Scientist: The target is glycerol dehydrogenase from Streptococcus thermophilus: MTNLFDTIFLVAASVDGILDQDGRSVIAHAFYNGYVKVKLDYIKTHGEAVALGSLLQTIIEREPSAVYRKEIEDYHAKIGLPLTLKELGLDTDEEFDELSNYISKSNDSRVQSVFPGLEAHIVREALEEIRG

The starting minibinder is: PPSLGRQMDDALARGEHGGRPLDDIIDELADLARQDPNVSEEMRQAVLDALAYMRYLHRERGMPKEAALTALYIFAAAVDKLE

In silico complex, binder last:
């Protein structure tokens, strides 16, 4: 069961600027909220979508998050959490554009407060990195 | 019947969309873990320990509800894969 404790610790560290900044999980949630609107027939759990969204956030954050990106990728591979959008059934340009617009425009206002000026094309480039 | 991890995932979604306090959501997850007839005692205790840790972070270290939910969703997915 050390893997379960490693999971909660790793997730907390990965989404957690908790002591220094609010909202290190905003992209993970925005991705999940967008995913459930875009994908009518998905068969994965809510947590699998959130897990891939946390990987997406490290990509949008760039070089300072490179260590967290690798740790998340290694953990997802180890226990069978998704590494790619294809694993969630996302594979069309229309879906990617819709997600990019949703995440960047933020019907969730916290995305723009934590990532001011985040544009759809930046999100789209990050989505392409995990297309699968 | 759905796995413990899947039941936790569903309870998180209901609690989040229902606007429930994090403490109430954690209480429901703990009840699911205590009552599940199929998980090992090792898994049950690990889930209960993780929930106590998340409650501590929220209450004592100021973790926002949204950050805690993000962590708990991913944890529930991991429980589903490992049980």
């Amino acid at each position: 069961m050390t893997n379960l404790f490693d999971t909660i610790f790793l997730v907390a560290a990965s989404v957690d600027g908790i002591l220094d900044q609010d909202g290190r999980s905003v992209i993970a949630h925005a991705f999940y909220n967008g995913y459930v609107k875009v994908k009518l027939d998905y068969i994965k759990t809510h947590g699998e979508a959130v897990a891939l969204g946390s990987l997406l956030q490290t990509i949008i954050e760039r070089e300072p998050s490179a260590v967290y990106r690798k740790e998340i990728e290694d953990y997802h591979a180890k226990i069978g959490l998704p590494l790619t959008l294809k694993e969630l059934g996302l594979d069309t340009d229309e879906e990617f554009d819709e997600l990019s617009n949703y995440i960047s425009k933020s019907n969730d206002s916290r995305v723009q407060s934590v990532f001011p000026g985040l544009e759809a094309h930046i999100v789209r480039e990050a989505l392409e990195e995990i297309r699968g | 019947p759905p796995s413990l991890g899947r039941q936790m995932d569903d309870a998180l979604a209901r609690g989040e969309h229902g606007g429930r306090p994090l403490d109430d959501i954690i209480d429901e997850l703990a009840d699911l873990a205590r009552q599940d007839p199929n998980v090992s005692e090792e898994m049950r205790q690990a889930v209960l320990d993780a929930l106590a840790y998340m409650r501590y972070l929220h209450r004592e270290r100021g973790m926002p509800k949204e950050a805690a939910l993000t962590a708990l969703y991913i944890f529930a997915a991991a429980v589903d894969k490992l049980e």

Colleague: The structures and binding effects here are model predictions, so experiments might show otherwise.

Scientist: Consider binder mutations A13V+T70S. Do they raise, lower or preserve predicted binding?

Colleague: They roughly preserve it, so the starting design remains the incumbent. In helix 1, V13 rests against target H46 as alanine does. In helix 4, S70 keeps the hydrogen bond to target H29 but lets go of S25 and V50.

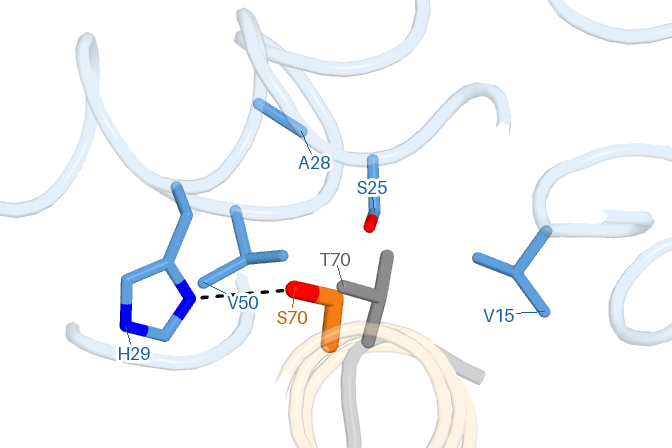
T70S with target V15, S25, A28, H29 and V50; close-ups show old side chains gray, new ones orange and target residues blue. Dashes in these pictures mark polar contacts in a single prediction; the text goes by what most predictions agree on, which may be fewer bonds.

Scientist: Gain, loss or no change from K81Y?

Colleague: A large predicted loss. This helix 4 lysine forms a salt bridge with target E48. Tyrosine hydrogen-bonds to E48 and still meets target G80 and L81, suggesting that a neutral partner cannot replace the positive charge.

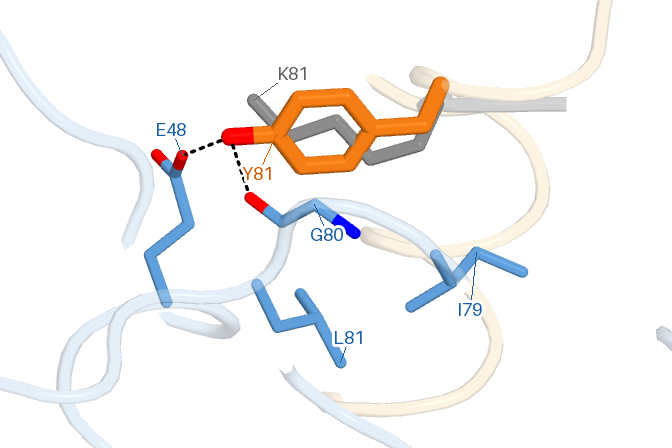
K81Y with target E48, I79, G80 and L81.

Scientist: How should D9E+A78G rank against the incumbent?

Colleague: Far below it in predicted binding. In helix 1, the longer E9 keeps hydrogen bonds to the backbone of target H46 and G47 but loses its hold on T45 and the H46 side chain. G78 gives up target T7, and glycine may loosen helix 4. Either mutation could be responsible.

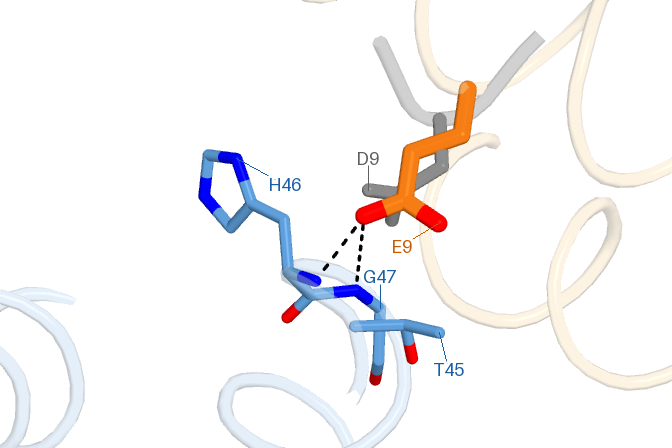
D9E with target T45, H46 and G47.

Scientist: Does E66I+L82M raise, lower or preserve binding?

Colleague: It is predicted to preserve it. Both sit in helix 4. I66 loses the salt bridge to target R110 but still touches H29, while M82 covers target N3, L4 and I79 as leucine does. Neither is kept.

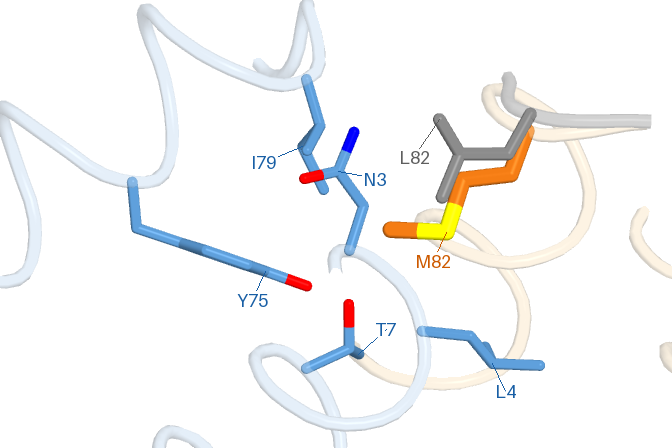
L82M with target N3, L4, T7, Y75 and I79.

Scientist: Gain, loss or no change from A77I?

Colleague: A predicted loss. Isoleucine in helix 4 keeps alanine's contact with target G47 and adds L81, but binder R6 and D9 lose target T45. The extra bulk may nudge helix 1 away.

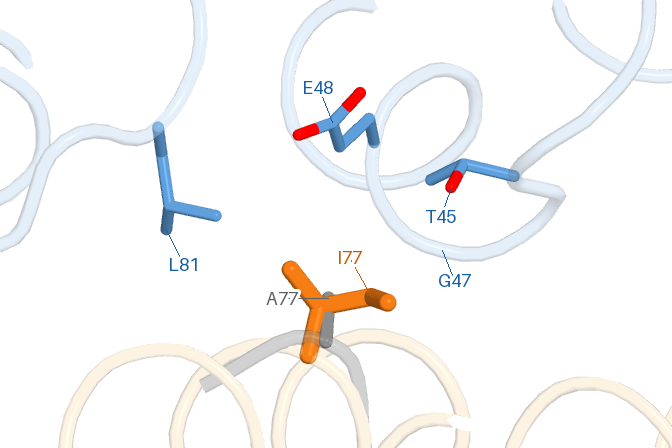
A77I with target T45, G47, E48 and L81.

Scientist: Where does the Y73M+A78L variant rank?

Colleague: Far below the incumbent in modelled binding. In helix 4, Y73 lies against target H46, G47 and V50, whereas methionine meets Y32 and V50. Position 78 trades target T7 for I79 and L81, and binder L82 loses I79. Both the missing ring and crowding are plausible causes.

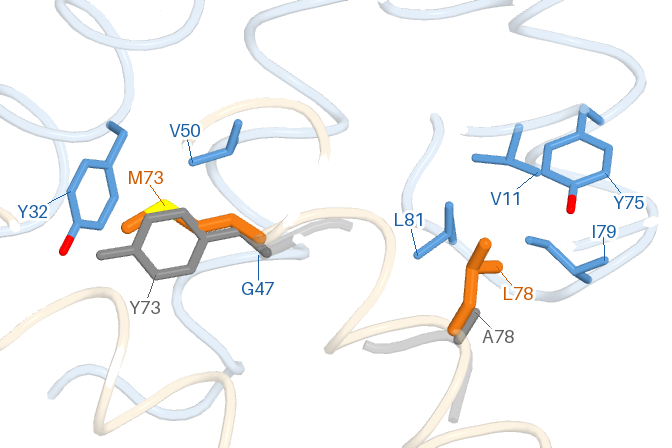
Y73M+A78L with target V11, Y32, G47, V50, Y75, I79 and L81.

Scientist: Consider Y53E. Does it raise, lower or preserve binding?

Colleague: It raises predicted binding, and this variant becomes the incumbent. The helix 3 tyrosine leans on target I8, while glutamate finds no lasting partner. Binder Y73 gains target H29, but the contacts don't clearly explain the improvement.

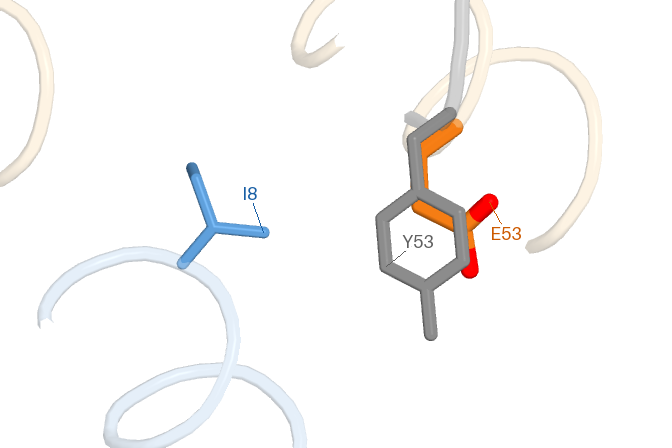
Y53E with target I8.

Scientist: Gain, loss or no change from adding E66D?

Colleague: Essentially no predicted change, so E66 stays. The shorter aspartate retains the salt bridge with target R110 and loses contact with H29, apparently at little cost.

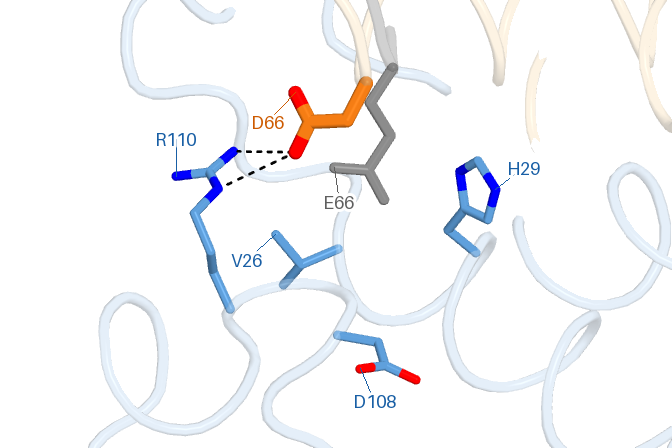
E66D with target V26, H29, D108 and R110.

Scientist: How should R6S+K81Y rank against the incumbent?

Colleague: Far below it in computed binding. Serine in helix 1 lacks arginine's contact with target T45, and Y81 again replaces the salt bridge to target E48 with a hydrogen bond. Given its earlier effect alone, K81Y could account for the drop.

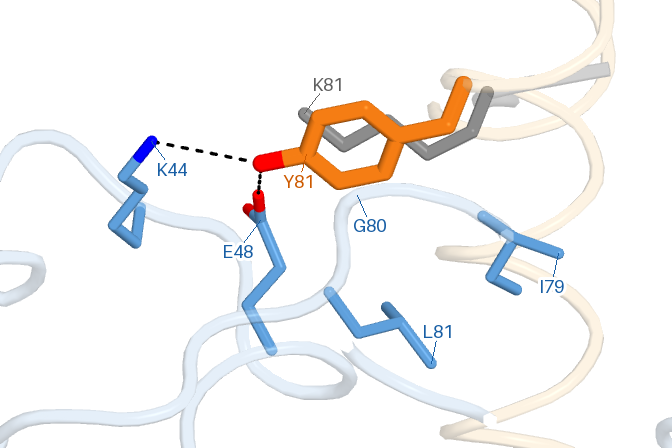
K81Y with target K44, E48, I79, G80 and L81.

Scientist: Does P64V raise, lower or preserve binding?

Colleague: It is expected to preserve it, and isn't kept. The loop proline only grazes target D22 and G23. Valine settles against D22, while binder E66 slips off target H29.

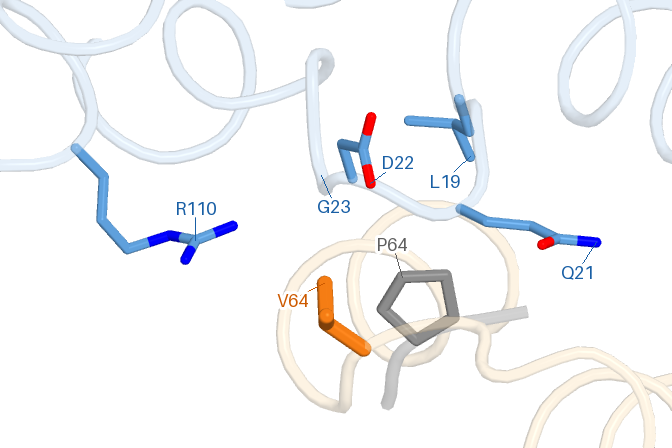
P64V with target L19, Q21, D22, G23 and R110.

Scientist: Gain, loss or no change from D10N+S40I?

Colleague: No appreciable predicted change. Position 10 in helix 1 just brushes target H46 either way. In a loop, I40 reaches target M1 where serine has no regular partner, but the added hydrophobic contact brings no evident benefit. The incumbent stands.

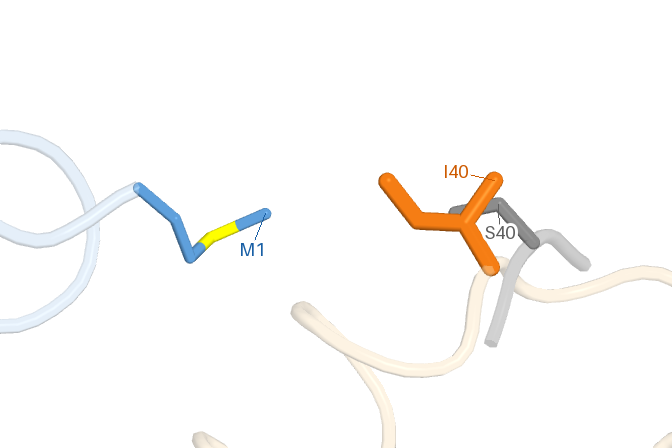
S40I with target M1.

Scientist: Where does D9L+E42L rank?

Colleague: Far below the incumbent in predicted binding, with a placement too uncertain to read contacts from. Leucine's side chain cannot make D9's hydrogen bonds to target H46 and G47, which is a likely cause. However, E42 in helix 3, which touches target M1, changes too.

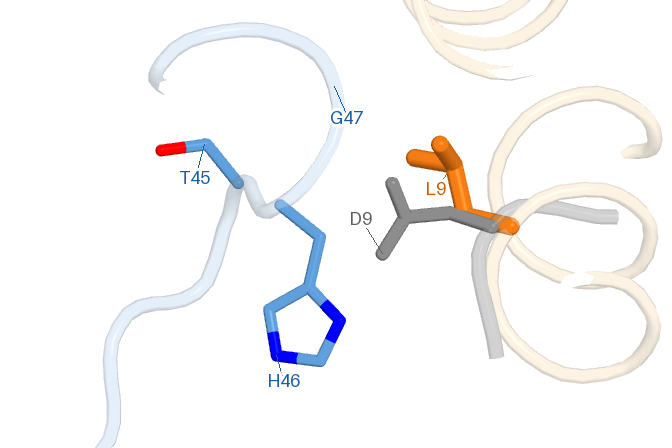
D9L with target T45, H46 and G47.

Scientist: Consider Y73N. Is binding raised, lowered or preserved?

Colleague: Sharply lowered, in the prediction. Tyrosine spans target H29, H46, G47 and V50. Asparagine hydrogen-bonds to H46 and still touches V50, but leaves H29 and G47, and binder D9 and A13 lose contacts with H46. The broad ring seems to fill this surface and support its neighbours.

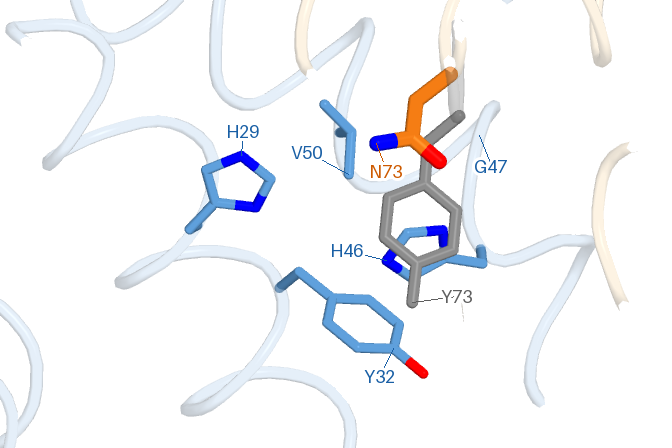
Y73N with target H29, Y32, H46, G47 and V50.

Scientist: Gain, loss or no change from A50D+E66S?

Colleague: Little predicted change, so neither is kept. Unlike alanine, D50 in helix 3 engages target L4, F5 and I8, hydrogen-bonding to the F5 backbone. S66 loses the contact with target H29 and the salt bridge to R110. These effects may cancel, or both may be small.

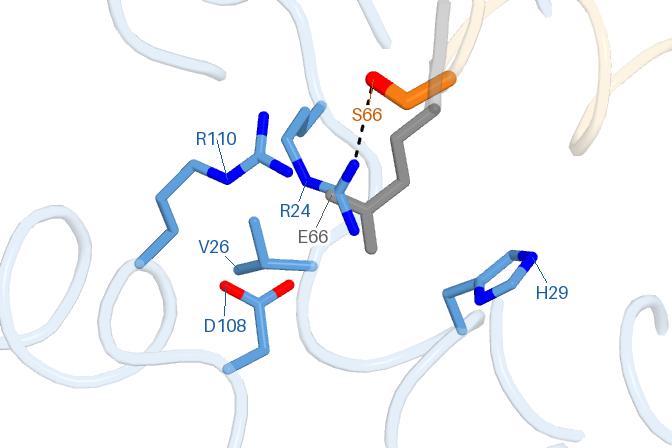
E66S with target R24, V26, H29, D108 and R110.

Scientist: How should A13H+A77H rank against the incumbent?

Colleague: Far below it in modelled binding. H13 adds hydrogen bonds to target Y32 and H46, and H77 to target T45 and the I79 backbone. But position 77 leaves target G47, binder D9 loses its bond to that glycine, and binder R6 loses T45. Crowding at 77 would fit the A77I result, though H13 may contribute.

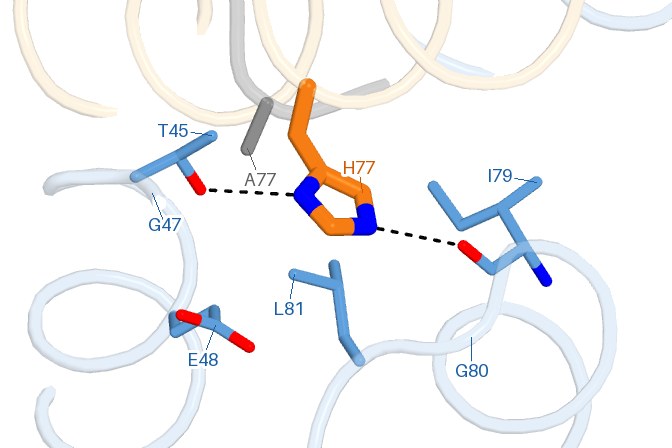
A77H with target T45, G47, E48, I79, G80 and L81.

Scientist: Does M54I+T70D raise, lower or preserve binding?

Colleague: It raises predicted binding, and both mutations join Y53E in the incumbent. Position 54 in helix 3 has no persistent target contact before or after. D70 gives up target S25, keeps V50, and now lies against H29 as well as hydrogen-bonding to it. A carboxylate may suit that histidine, but I54 could also help from within the binder.

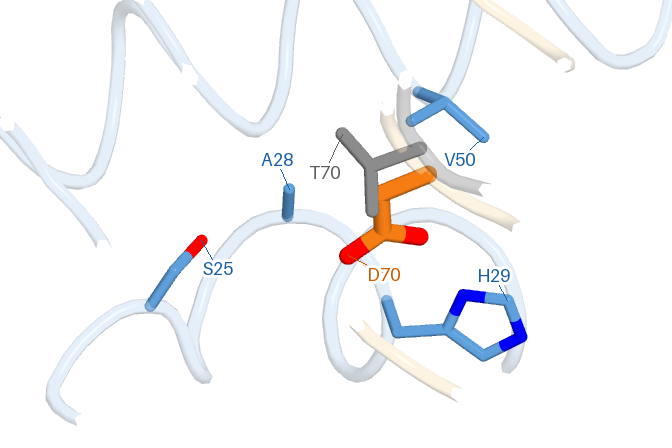
T70D with target S25, A28, H29 and V50.

Scientist: Gain, loss or no change from E42Q?

Colleague: About no change is predicted, so E42 stays. Glutamate now only skims target L4, while neutral glutamine rests on target M1. The charge here seems unimportant.

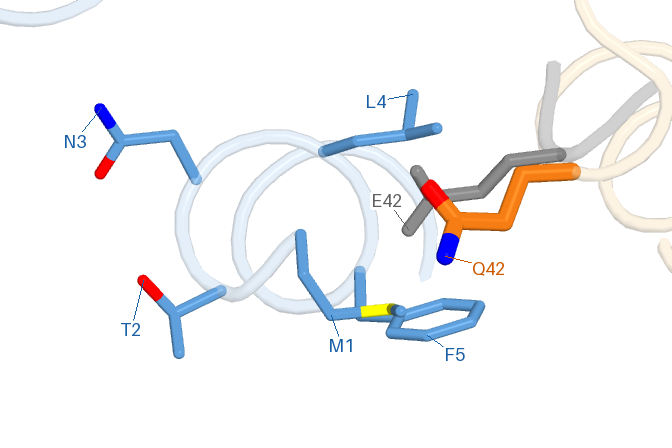
E42Q with target M1, T2, N3, L4 and F5.

Scientist: Which design is best overall?

Colleague: Y53E+M54I+T70D, which has a confidently modelled interface and is predicted to bind better than the start: PPSLGRQMDDALARGEHGGRPLDDIIDELADLARQDPNVSEEMRQAVLDALAEIRYLHRERGMPKEAALDALYIFAAAVDKLE

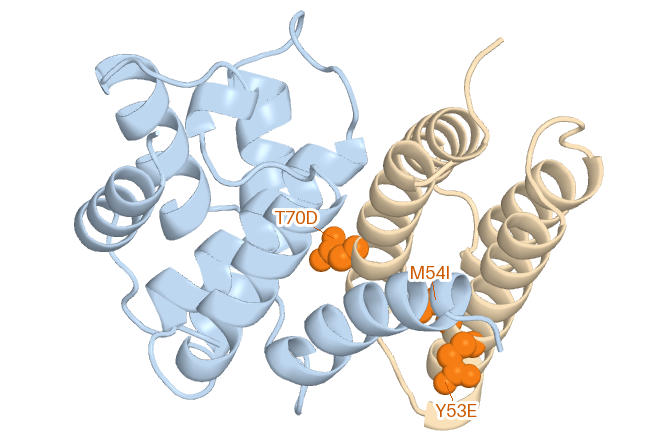
The final complex, with the target pale blue, the binder pale orange and side chains that differ from the start as orange spheres.

Scientist: What does this target want from a binder?

Colleague: The predictions favor an interface carried by helix 4 and supported by helix 1. Single mutations give the clearest preferences: a broad aromatic ring at binder 73 over target H46, G47 and V50, a small residue at 77 against target G47, and a positive charge at 81 for target E48.

Paired mutations suggest, less firmly, aspartate at binder 9 for the backbone of target H46 and G47, aspartate at 70 for target H29, and alanine at 78. Glutamate is favored over tyrosine at 53, for unclear reasons. Binder I74, F75 and L82 cover hydrophobic target residues including L4, I8 and V11, although 74 and 75 are untested. Position 66 tolerates varied side chains.

The predictions argue against adding bulk at 77, removing the ring at 73, or giving up the charge at 81, even in exchange for new hydrogen bonds.